# Antibody Fv design against a gamma-glutamylcyclotransferase

The target is the gamma-glutamylcyclotransferase of a Thermoprotei archaeon.

Target sequence: MMELLFVYGSLKRGCSGHRVLLEARAKFICNARTTEKFDVEVLGGYPAAVPSSCGVQLEGELYEVEDLSIVDYYEDVPELYERVMVEVVCRDGRRFRAWMYVAKRT

Starting Fv, numbered sequentially along each chain: VH: EVQLVESGGGVVQPGGSLRLSCVASGFTISDLGTNWVRQAPGKGLEWVAFVKIDRNRKYYAESVRGRFTISRDDSKNTVFLQMDSLRPEDTAIYYCAKGIYSRVNSRGVFFIDHWGQGTLVTVSS VL: QSALTQPASVSGSPGQSITISCTGTTSGDISSKSISWYQQHPGKAPKAIIFDNSERLSGISNRFSGSKFGNTASLTISGLQAEDEADYYCAALGPSAKTLFGGGTKVTVL

Modelled complex:
Amino acid sequence: MMELLFVYGSLKRGCSGHRVLLEARAKFICNARTTEKFDVEVLGGYPAAVPSSCGVQLEGELYEVEDLSIVDYYEDVPELYERVMVEVVCRDGRRFRAWMYVAKRT
Amino acid sequence: EVQLVESGGGVVQPGGSLRLSCVASGFTISDLGTNWVRQAPGKGLEWVAFVKIDRNRKYYAESVRGRFTISRDDSKNTVFLQMDSLRPEDTAIYYCAKGIYSRVNSRGVFFIDHWGQGTLVTVSS
Amino acid sequence: QSALTQPASVSGSPGQSITISCTGTTSGDISSKSISWYQQHPGKAPKAIIFDNSERLSGISNRFSGSKFGNTASLTISGLQAEDEADYYCAALGPSAKTLFGGGTKVTVL
């Protein structure tokens, strides 16, 4: 089943984790921005978004992904990160609801 | 094909240290990381530690937590297990083993697929 | 001590079918987990034979089959042969990427 995934960190093109999206059979859709706001913390040496009304909209990339299980594995779900559904806007104005990895609280 | 060769085993006194090495050769497109699994004489398999290839995440069994450290040297295709504060119950053959990703239908599956031949660690006075 | 329970031993005559069970415990429920099976001949390293409950690895005879129902996985060896005499371990990969092994089953061919 195809899912939508917004990435803002090491999974982006040219970054150290991007090969994981290749394994997930991901197809690039657009450069995008979240409509909700987040702070970005460092978790284990990597960026981790936390929902925050005082934060910023995150810039990133939107993908169509065949297999989220390998991405969950890469993100150490549920130990370090969790997936949440967010709204993103492509630079061309199209709006999507997509999965996004955020820091697991507690 | 994929080969894993462990080394560094030996006899050591309680409280001592050893460093095991696992040298990998061959290619696994679906390689996720390297496990250490041990087997005490006459006993079953016990998972010890795992280091992921991506993001260098490390996991340990509770029985070794704080005493053992797993690490990688990608320039040598080598994974290490530093074993400190060794106890007699750590006596075992230590295997390195590759965790892999495989696709079943549209779903990813994770398991250990390749094992080395093991290296013996004996902790004895 | 093992997170997964296996019988200590199973025996059969050549040509028979035998089944090895693997049941989750309170520390290792497997109803939602992918189960793999490993064969270990005496003095040798383990070898993977089954993954994802029932998928055979390349080169593994179709005499080996796996299944899982609820909290119990099973490995069946049909047409039992002398070379099947070995120890067999089930393993589960949990959501935290930690591997849980069963206690192992010694298969004897009579």

All structures and binding effects described here are computed predictions, not measurements.

## VH R57P/R107H

Computed binding goes down with these paired replacements in CDR-H2 and CDR-H3. Neither the starting Fv nor this candidate is placed reliably on the target, so contacts cannot explain the result. The start remains the parent sequence.

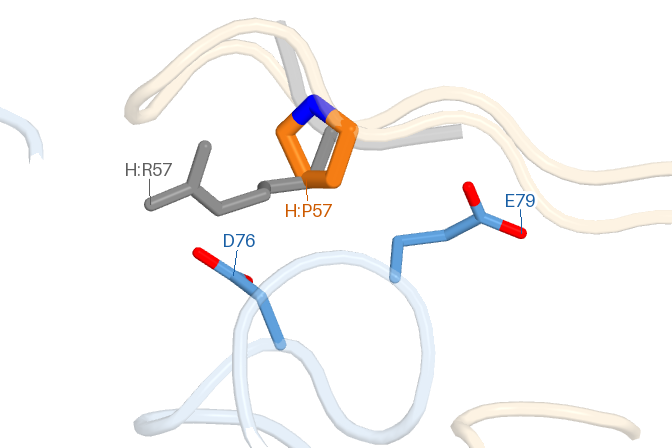
VH R57P near target Asp76 and Glu79, with the old binder overlaid on the new pose (old side chain gray, new one orange, target residues blue). The close-ups each come from a single predicted structure, whose polar contacts are dashed; the discussion ignores those that don't recur across predictions.

## VH R103E

Reversing this CDR-H3 charge also lowers computed binding. The pose is still too uncertain to support a structural explanation, and VH Arg103 stays.

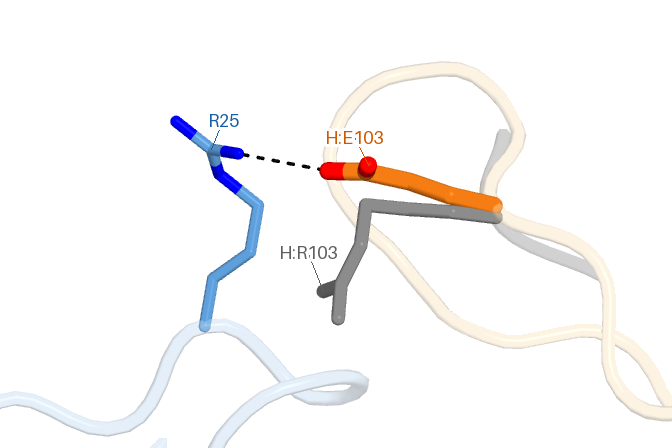
VH R103E near target Arg25, with the old binder overlaid on the new pose.

## VH G99L

With leucine at this CDR-H3 position, computed binding goes up. A credible pose emerges, in which VH Leu99 rests against target Tyr73. Glycine has no side chain to offer, so the added nonpolar surface plausibly helps seat the aromatic ring. This candidate becomes the parent sequence.

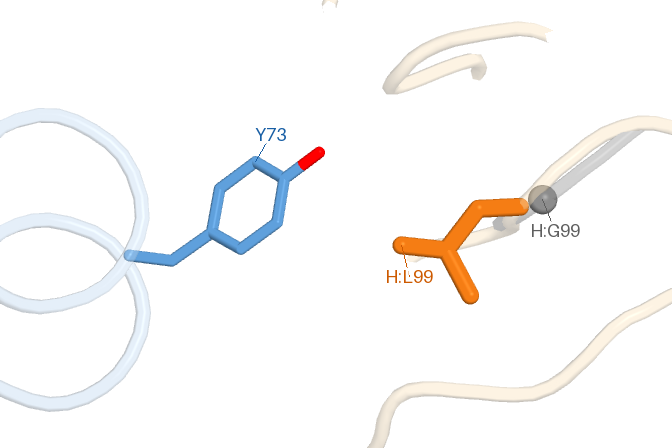
VH G99L beside target Tyr73.

## VH D54F

Computed binding rises with this CDR-H2 replacement, which is carried forward. VH Asp54 forms a salt bridge with target Arg19 and touches Tyr74. Phenylalanine gives up the charge pair but lies against target Arg19, Val20, Tyr73 and Tyr74, while VH Arg57 gains contact with target Asp76. This largely nonpolar patch appears to reward a broad ring more than a complementary charge.

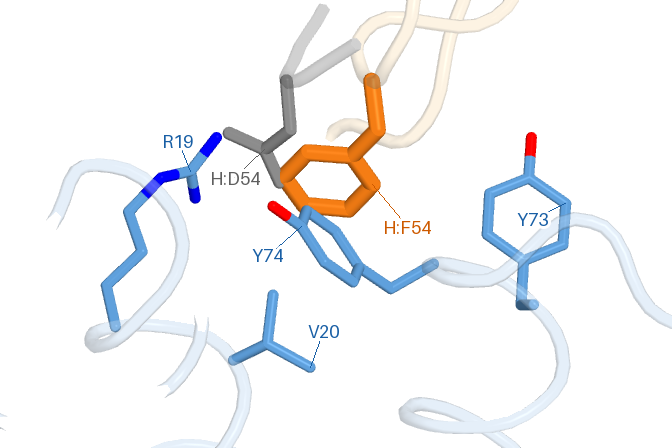
VH D54F among target Arg19, Val20, Tyr73 and Tyr74.

## VH L99I

Exchanging leucine for its isomer sends computed binding up, and VH Ile99 enters the parent sequence. Both side chains touch target Tyr73, so the visible differences lie elsewhere. VH Arg55 gains a hydrogen bond to target Tyr81 and VH Tyr101 meets target Glu23, while VL Ser96 loses its hydrogen bond to target Glu79. Branching closer to the backbone may adjust how the loops sit.

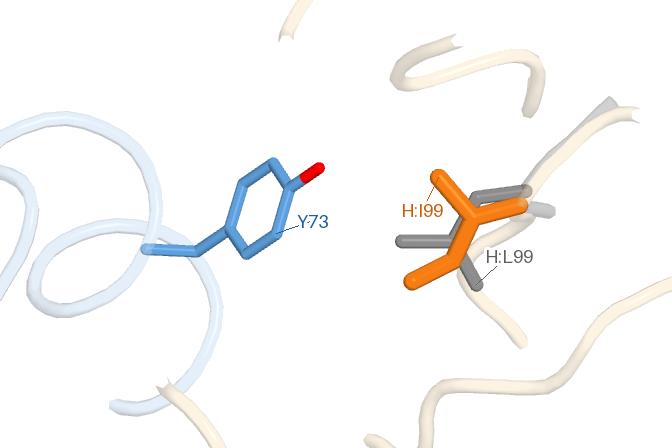
VH L99I beside target Tyr73.

## VH R107S

Computed binding falls with serine at this CDR-H3 position, so arginine is retained. Either residue only grazes target Asp67, leaving the result unexplained by direct contacts. Loss of longer-range attraction to that acidic region is one possibility.

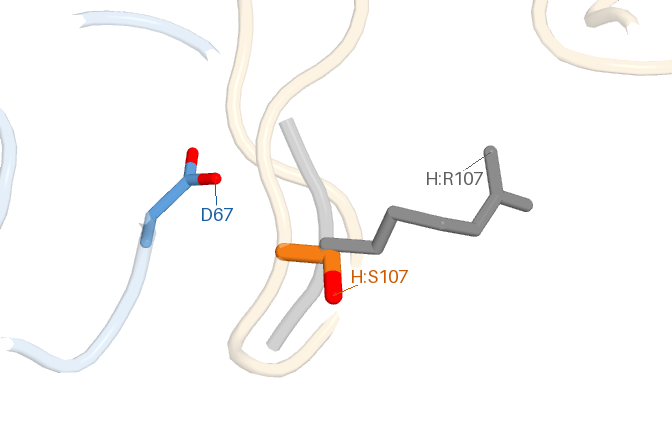
VH R107S near target Asp67.

## VH F54V/G108H

Together, these replacements bring computed binding down, and neither is kept. VH Val54 still meets target Tyr73 and Tyr74 but no longer reaches Val20. In CDR-H3, VH His108 preserves glycine's backbone hydrogen bond to target Asp67, adds a side-chain bond to it and touches target Ile70.

Elsewhere, VL Ser96 regains its bond to target Glu79, but VH Leu32 leaves target Ile70, VH Arg55 loses its bond to target Tyr81, and VH Arg103 loses a salt bridge to target Glu66. Reduced nonpolar coverage by valine could be responsible, although this candidate cannot separate the two replacements.

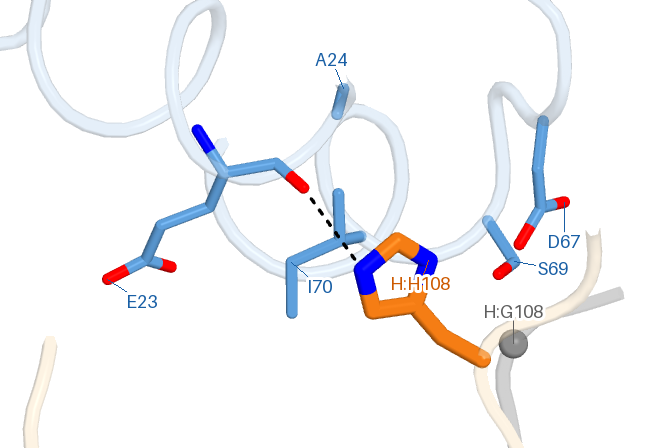
VH G108H with target Asp67, Ser69 and Ile70.

## VH F54D

Restoring aspartate drives computed binding sharply down. The salt bridge to target Arg19 returns, but this position loses target Val20 and Tyr73, and VH Tyr59 parts from target Glu79. The reversal supports the inference that covering the nonpolar patch matters more than pairing charges. VH Phe54 stays.

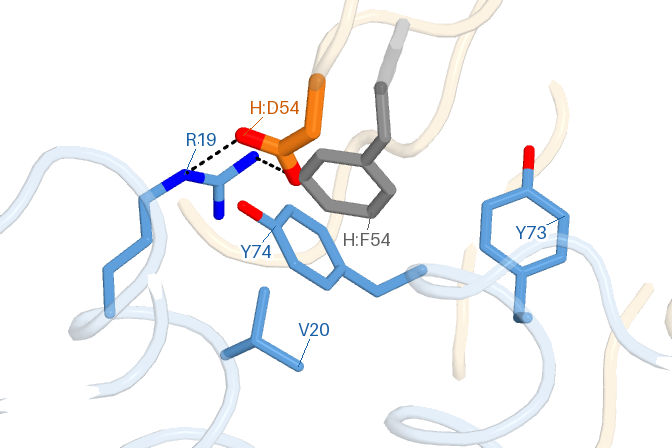
VH F54D among target Arg19, Val20, Tyr73 and Tyr74.

## VH Y59Q

Computed binding goes down when glutamine takes this CDR-H2 position. VH Tyr59 hydrogen-bonds to target Asp76 and leans against Glu79, whereas glutamine makes no lasting contact. Although also polar, it probably lacks the reach and rigidity with which the ring presents its hydroxyl. The parent sequence keeps tyrosine.

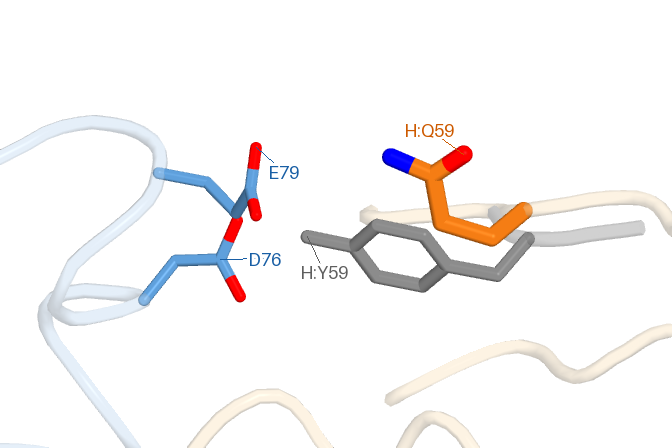
VH Y59Q near target Asp76 and Glu79.

## VH F50I/G108L

This pair raises computed binding, and both replacements join the parent sequence. In CDR-H2, VH Phe50 sits against target Tyr73, which isoleucine only brushes. VH Leu108 keeps the backbone hydrogen bond to target Asp67, adds another to Ser69 and lays its side chain against Ile70.

VH Tyr101 also gains a hydrogen bond to target Glu23, and VH Ser106 meets target Glu66. In exchange, VH Leu32 loses target Ile70 and VH Arg103 loses its salt bridge to target Glu66. The new leucine contacts offer a plausible explanation, but neither replacement is tested alone.

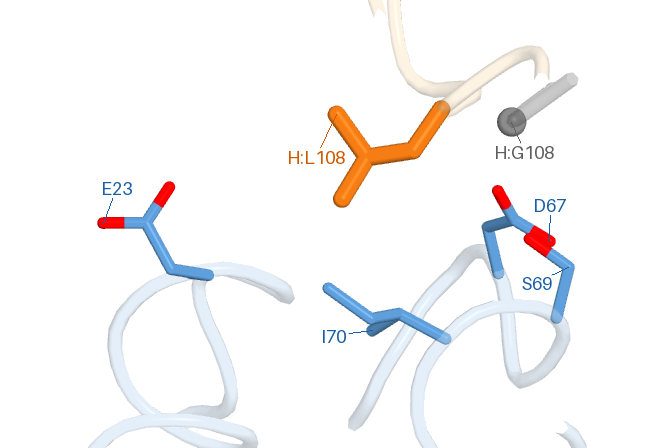
VH G108L with target Glu23, Asp67, Ser69 and Ile70.

## VH L32V

Shortening this CDR-H1 side chain makes computed binding drop steeply. VH Leu32 holds target Tyr73 through both a backbone hydrogen bond and nonpolar contact; valine sustains neither, and the pose shifts. VH Lys52 loses its bond to the target Tyr73 backbone, while VH Arg103 and Ser106 leave target Arg25 and Glu66, respectively.

New contacts, including VH Ile53 with target Tyr73 and a salt bridge from VH Arg103 to target Asp67, do not compensate. Leucine seems to help position the whole interface, and it is retained.

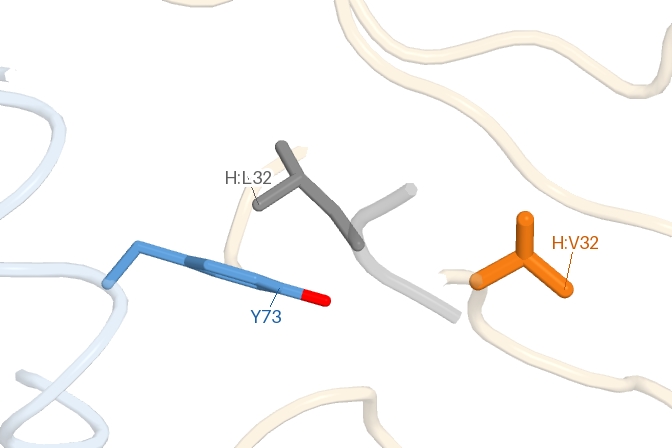
VH L32V near target Tyr73.

## VH I53V

Computed binding is essentially unchanged by this CDR-H2 replacement. Neither residue engages the target consistently, which probably explains why removing a methyl group matters so little. The parent sequence stays as it is.

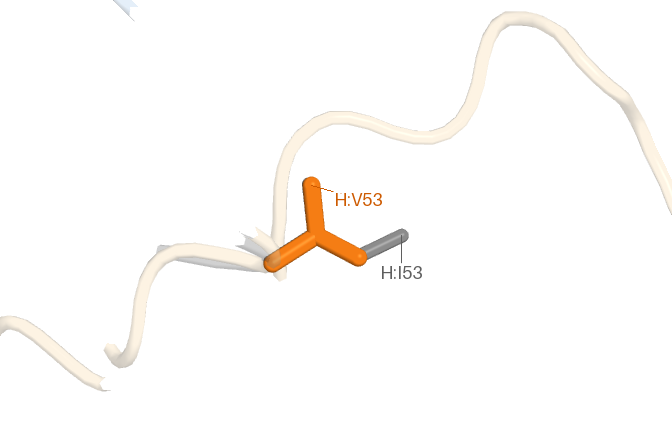
VH I53V, with no target residue near enough to show.

## VL S96R

Arginine in CDR-L3 leaves computed binding about level and is not adopted. VL Ser96 scarcely reaches target Glu79, whereas arginine lies against it and forms a salt bridge. The cost of stripping water from the charges and ordering a flexible side chain may cancel the benefit.

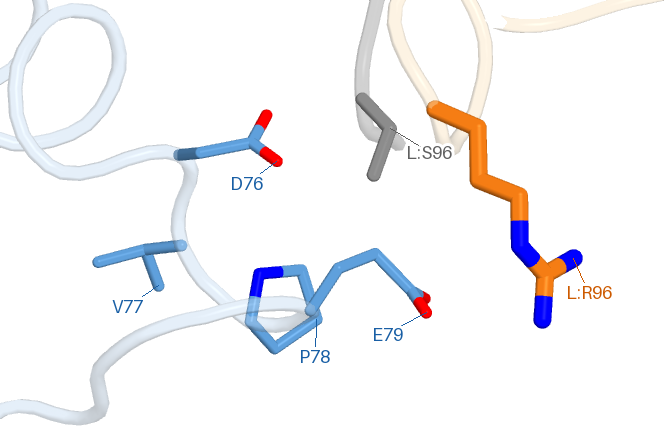
VL S96R beside target Asp76, Val77, Pro78 and Glu79.

## VH L108W

Enlarging this residue takes computed binding down, so leucine remains. Tryptophan touches target Ala24 and Asp67 and keeps the backbone bond to Asp67, but gives up the Ser69 bond and the Ile70 contact. VH Arg103 trades its bond to the target Glu23 backbone for a salt bridge with target Glu66, and VL Pro95 meets target Pro78. The indole may be too bulky to settle where leucine does.

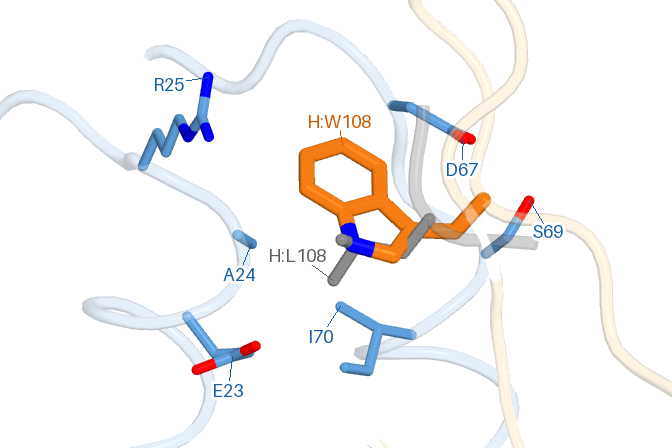
VH L108W among target Ala24, Asp67, Ser69 and Ile70.

## VH R103L

Computed binding falls a long way with leucine here. VH Arg103 hydrogen-bonds to the backbone of target Glu23 and lies along target Arg25, despite their like charges. Leucine cannot make that bond and hardly reaches Arg25. VH Ser106 also leaves target Glu66 and forms a backbone bond to target Arg25. Arginine's reach and hydrogen bonding apparently outweigh any repulsion, and it stays.

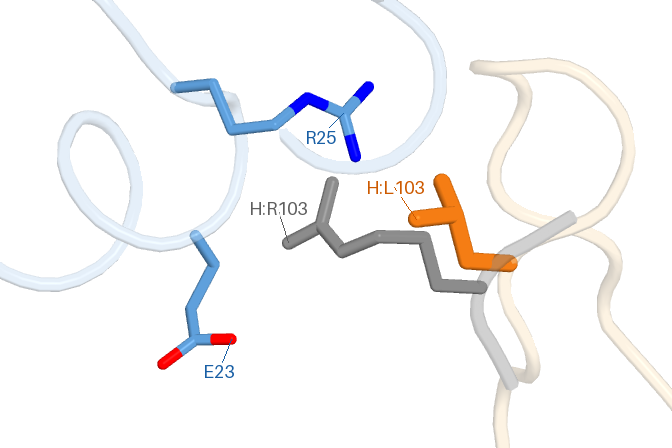
VH R103L near target Glu23 and Arg25.

## VH F110H

Histidine at this CDR-H3 position lowers computed binding and is not kept. VH Phe110 spans target Ser69, Ile70 and Tyr73, of which histidine retains only Tyr73. The smaller, more polar ring probably covers this helix face less well. VH Arg55 also rearranges, gaining hydrogen bonds to target Ser10 and Tyr74 while losing its bond to the Tyr74 backbone and its close fit against Glu75 and Tyr81.

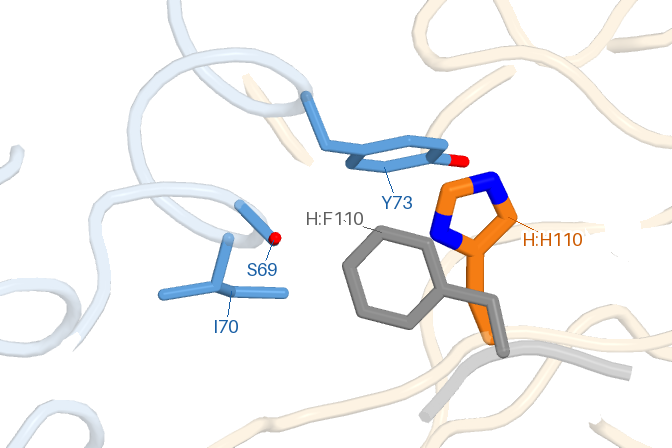
VH F110H beside target Ser69, Ile70 and Tyr73.

## VH R55G

Removing this CDR-H2 side chain sends computed binding far down. VH Arg55 nestles among target Tyr46, Tyr74 and Tyr81, bonds to the Tyr74 backbone and forms a salt bridge with Glu75. Glycine leaves only a faint contact with target Tyr46. An aromatic site with an adjacent acid appears well suited to a long, positively charged side chain, and arginine is retained.

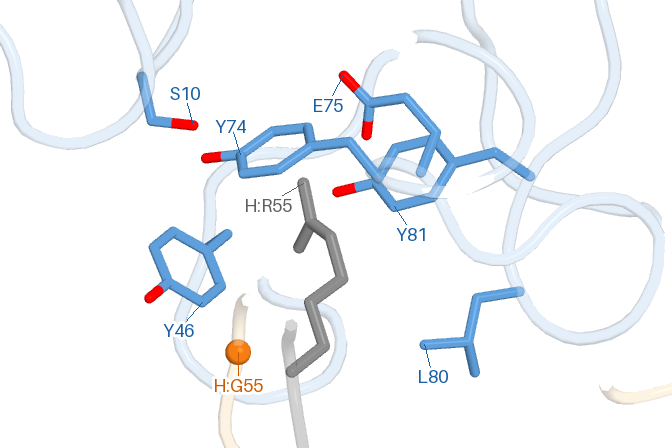
VH R55G among target Tyr46, Tyr74, Glu75 and Tyr81.

## VH F50I/D54F/G99I/G108L

The best design overall carries these four replacements and an unchanged VL. Its computed binding is far above that of the start, and its interface is predicted with confidence.

Final sequence: VH: EVQLVESGGGVVQPGGSLRLSCVASGFTISDLGTNWVRQAPGKGLEWVAIVKIFRNRKYYAESVRGRFTISRDDSKNTVFLQMDSLRPEDTAIYYCAKIIYSRVNSRLVFFIDHWGQGTLVTVSS VL: QSALTQPASVSGSPGQSITISCTGTTSGDISSKSISWYQQHPGKAPKAIIFDNSERLSGISNRFSGSKFGNTASLTISGLQAEDEADYYCAALGPSAKTLFGGGTKVTVL

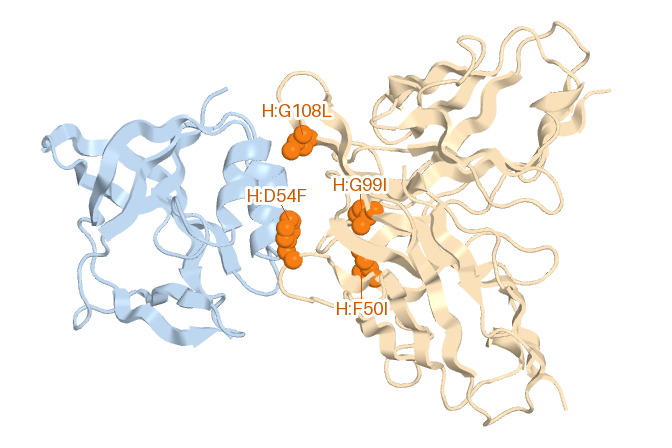
The whole final complex, with the target pale blue, the binder pale orange and side chains that differ from the start as orange spheres.

## What the predictions favor

The predictions favor nonpolar coverage of the target's helical surface around Val20, Ile70, Tyr73 and Tyr74. That means aromatic rings at VH Phe54 and Phe110, and aliphatic side chains of suitable shape at VH Leu32, Ile99 and Leu108, the last adopted together with VH Ile50.

Around this core, they favor polar side chains with reach: VH Arg55 for target Glu75 and the neighboring tyrosines, VH Arg103 for the target Glu23 backbone, and VH Tyr59 for target Asp76. VH Arg107 is preferred to serine near target Asp67. VH Lys52 and Arg57 form modelled salt bridges with target Asp76, and VH Tyr101 bonds to target Glu23, although no candidate isolates their contributions.

The changes most to avoid, as predicted, are shortening VH Leu32, putting aspartate in place of VH Phe54, and removing VH Arg55 or Arg103. Tryptophan at VH 108 and histidine at VH 110 are also disfavored, and an extra salt bridge at target Glu79 brings no clear computed gain.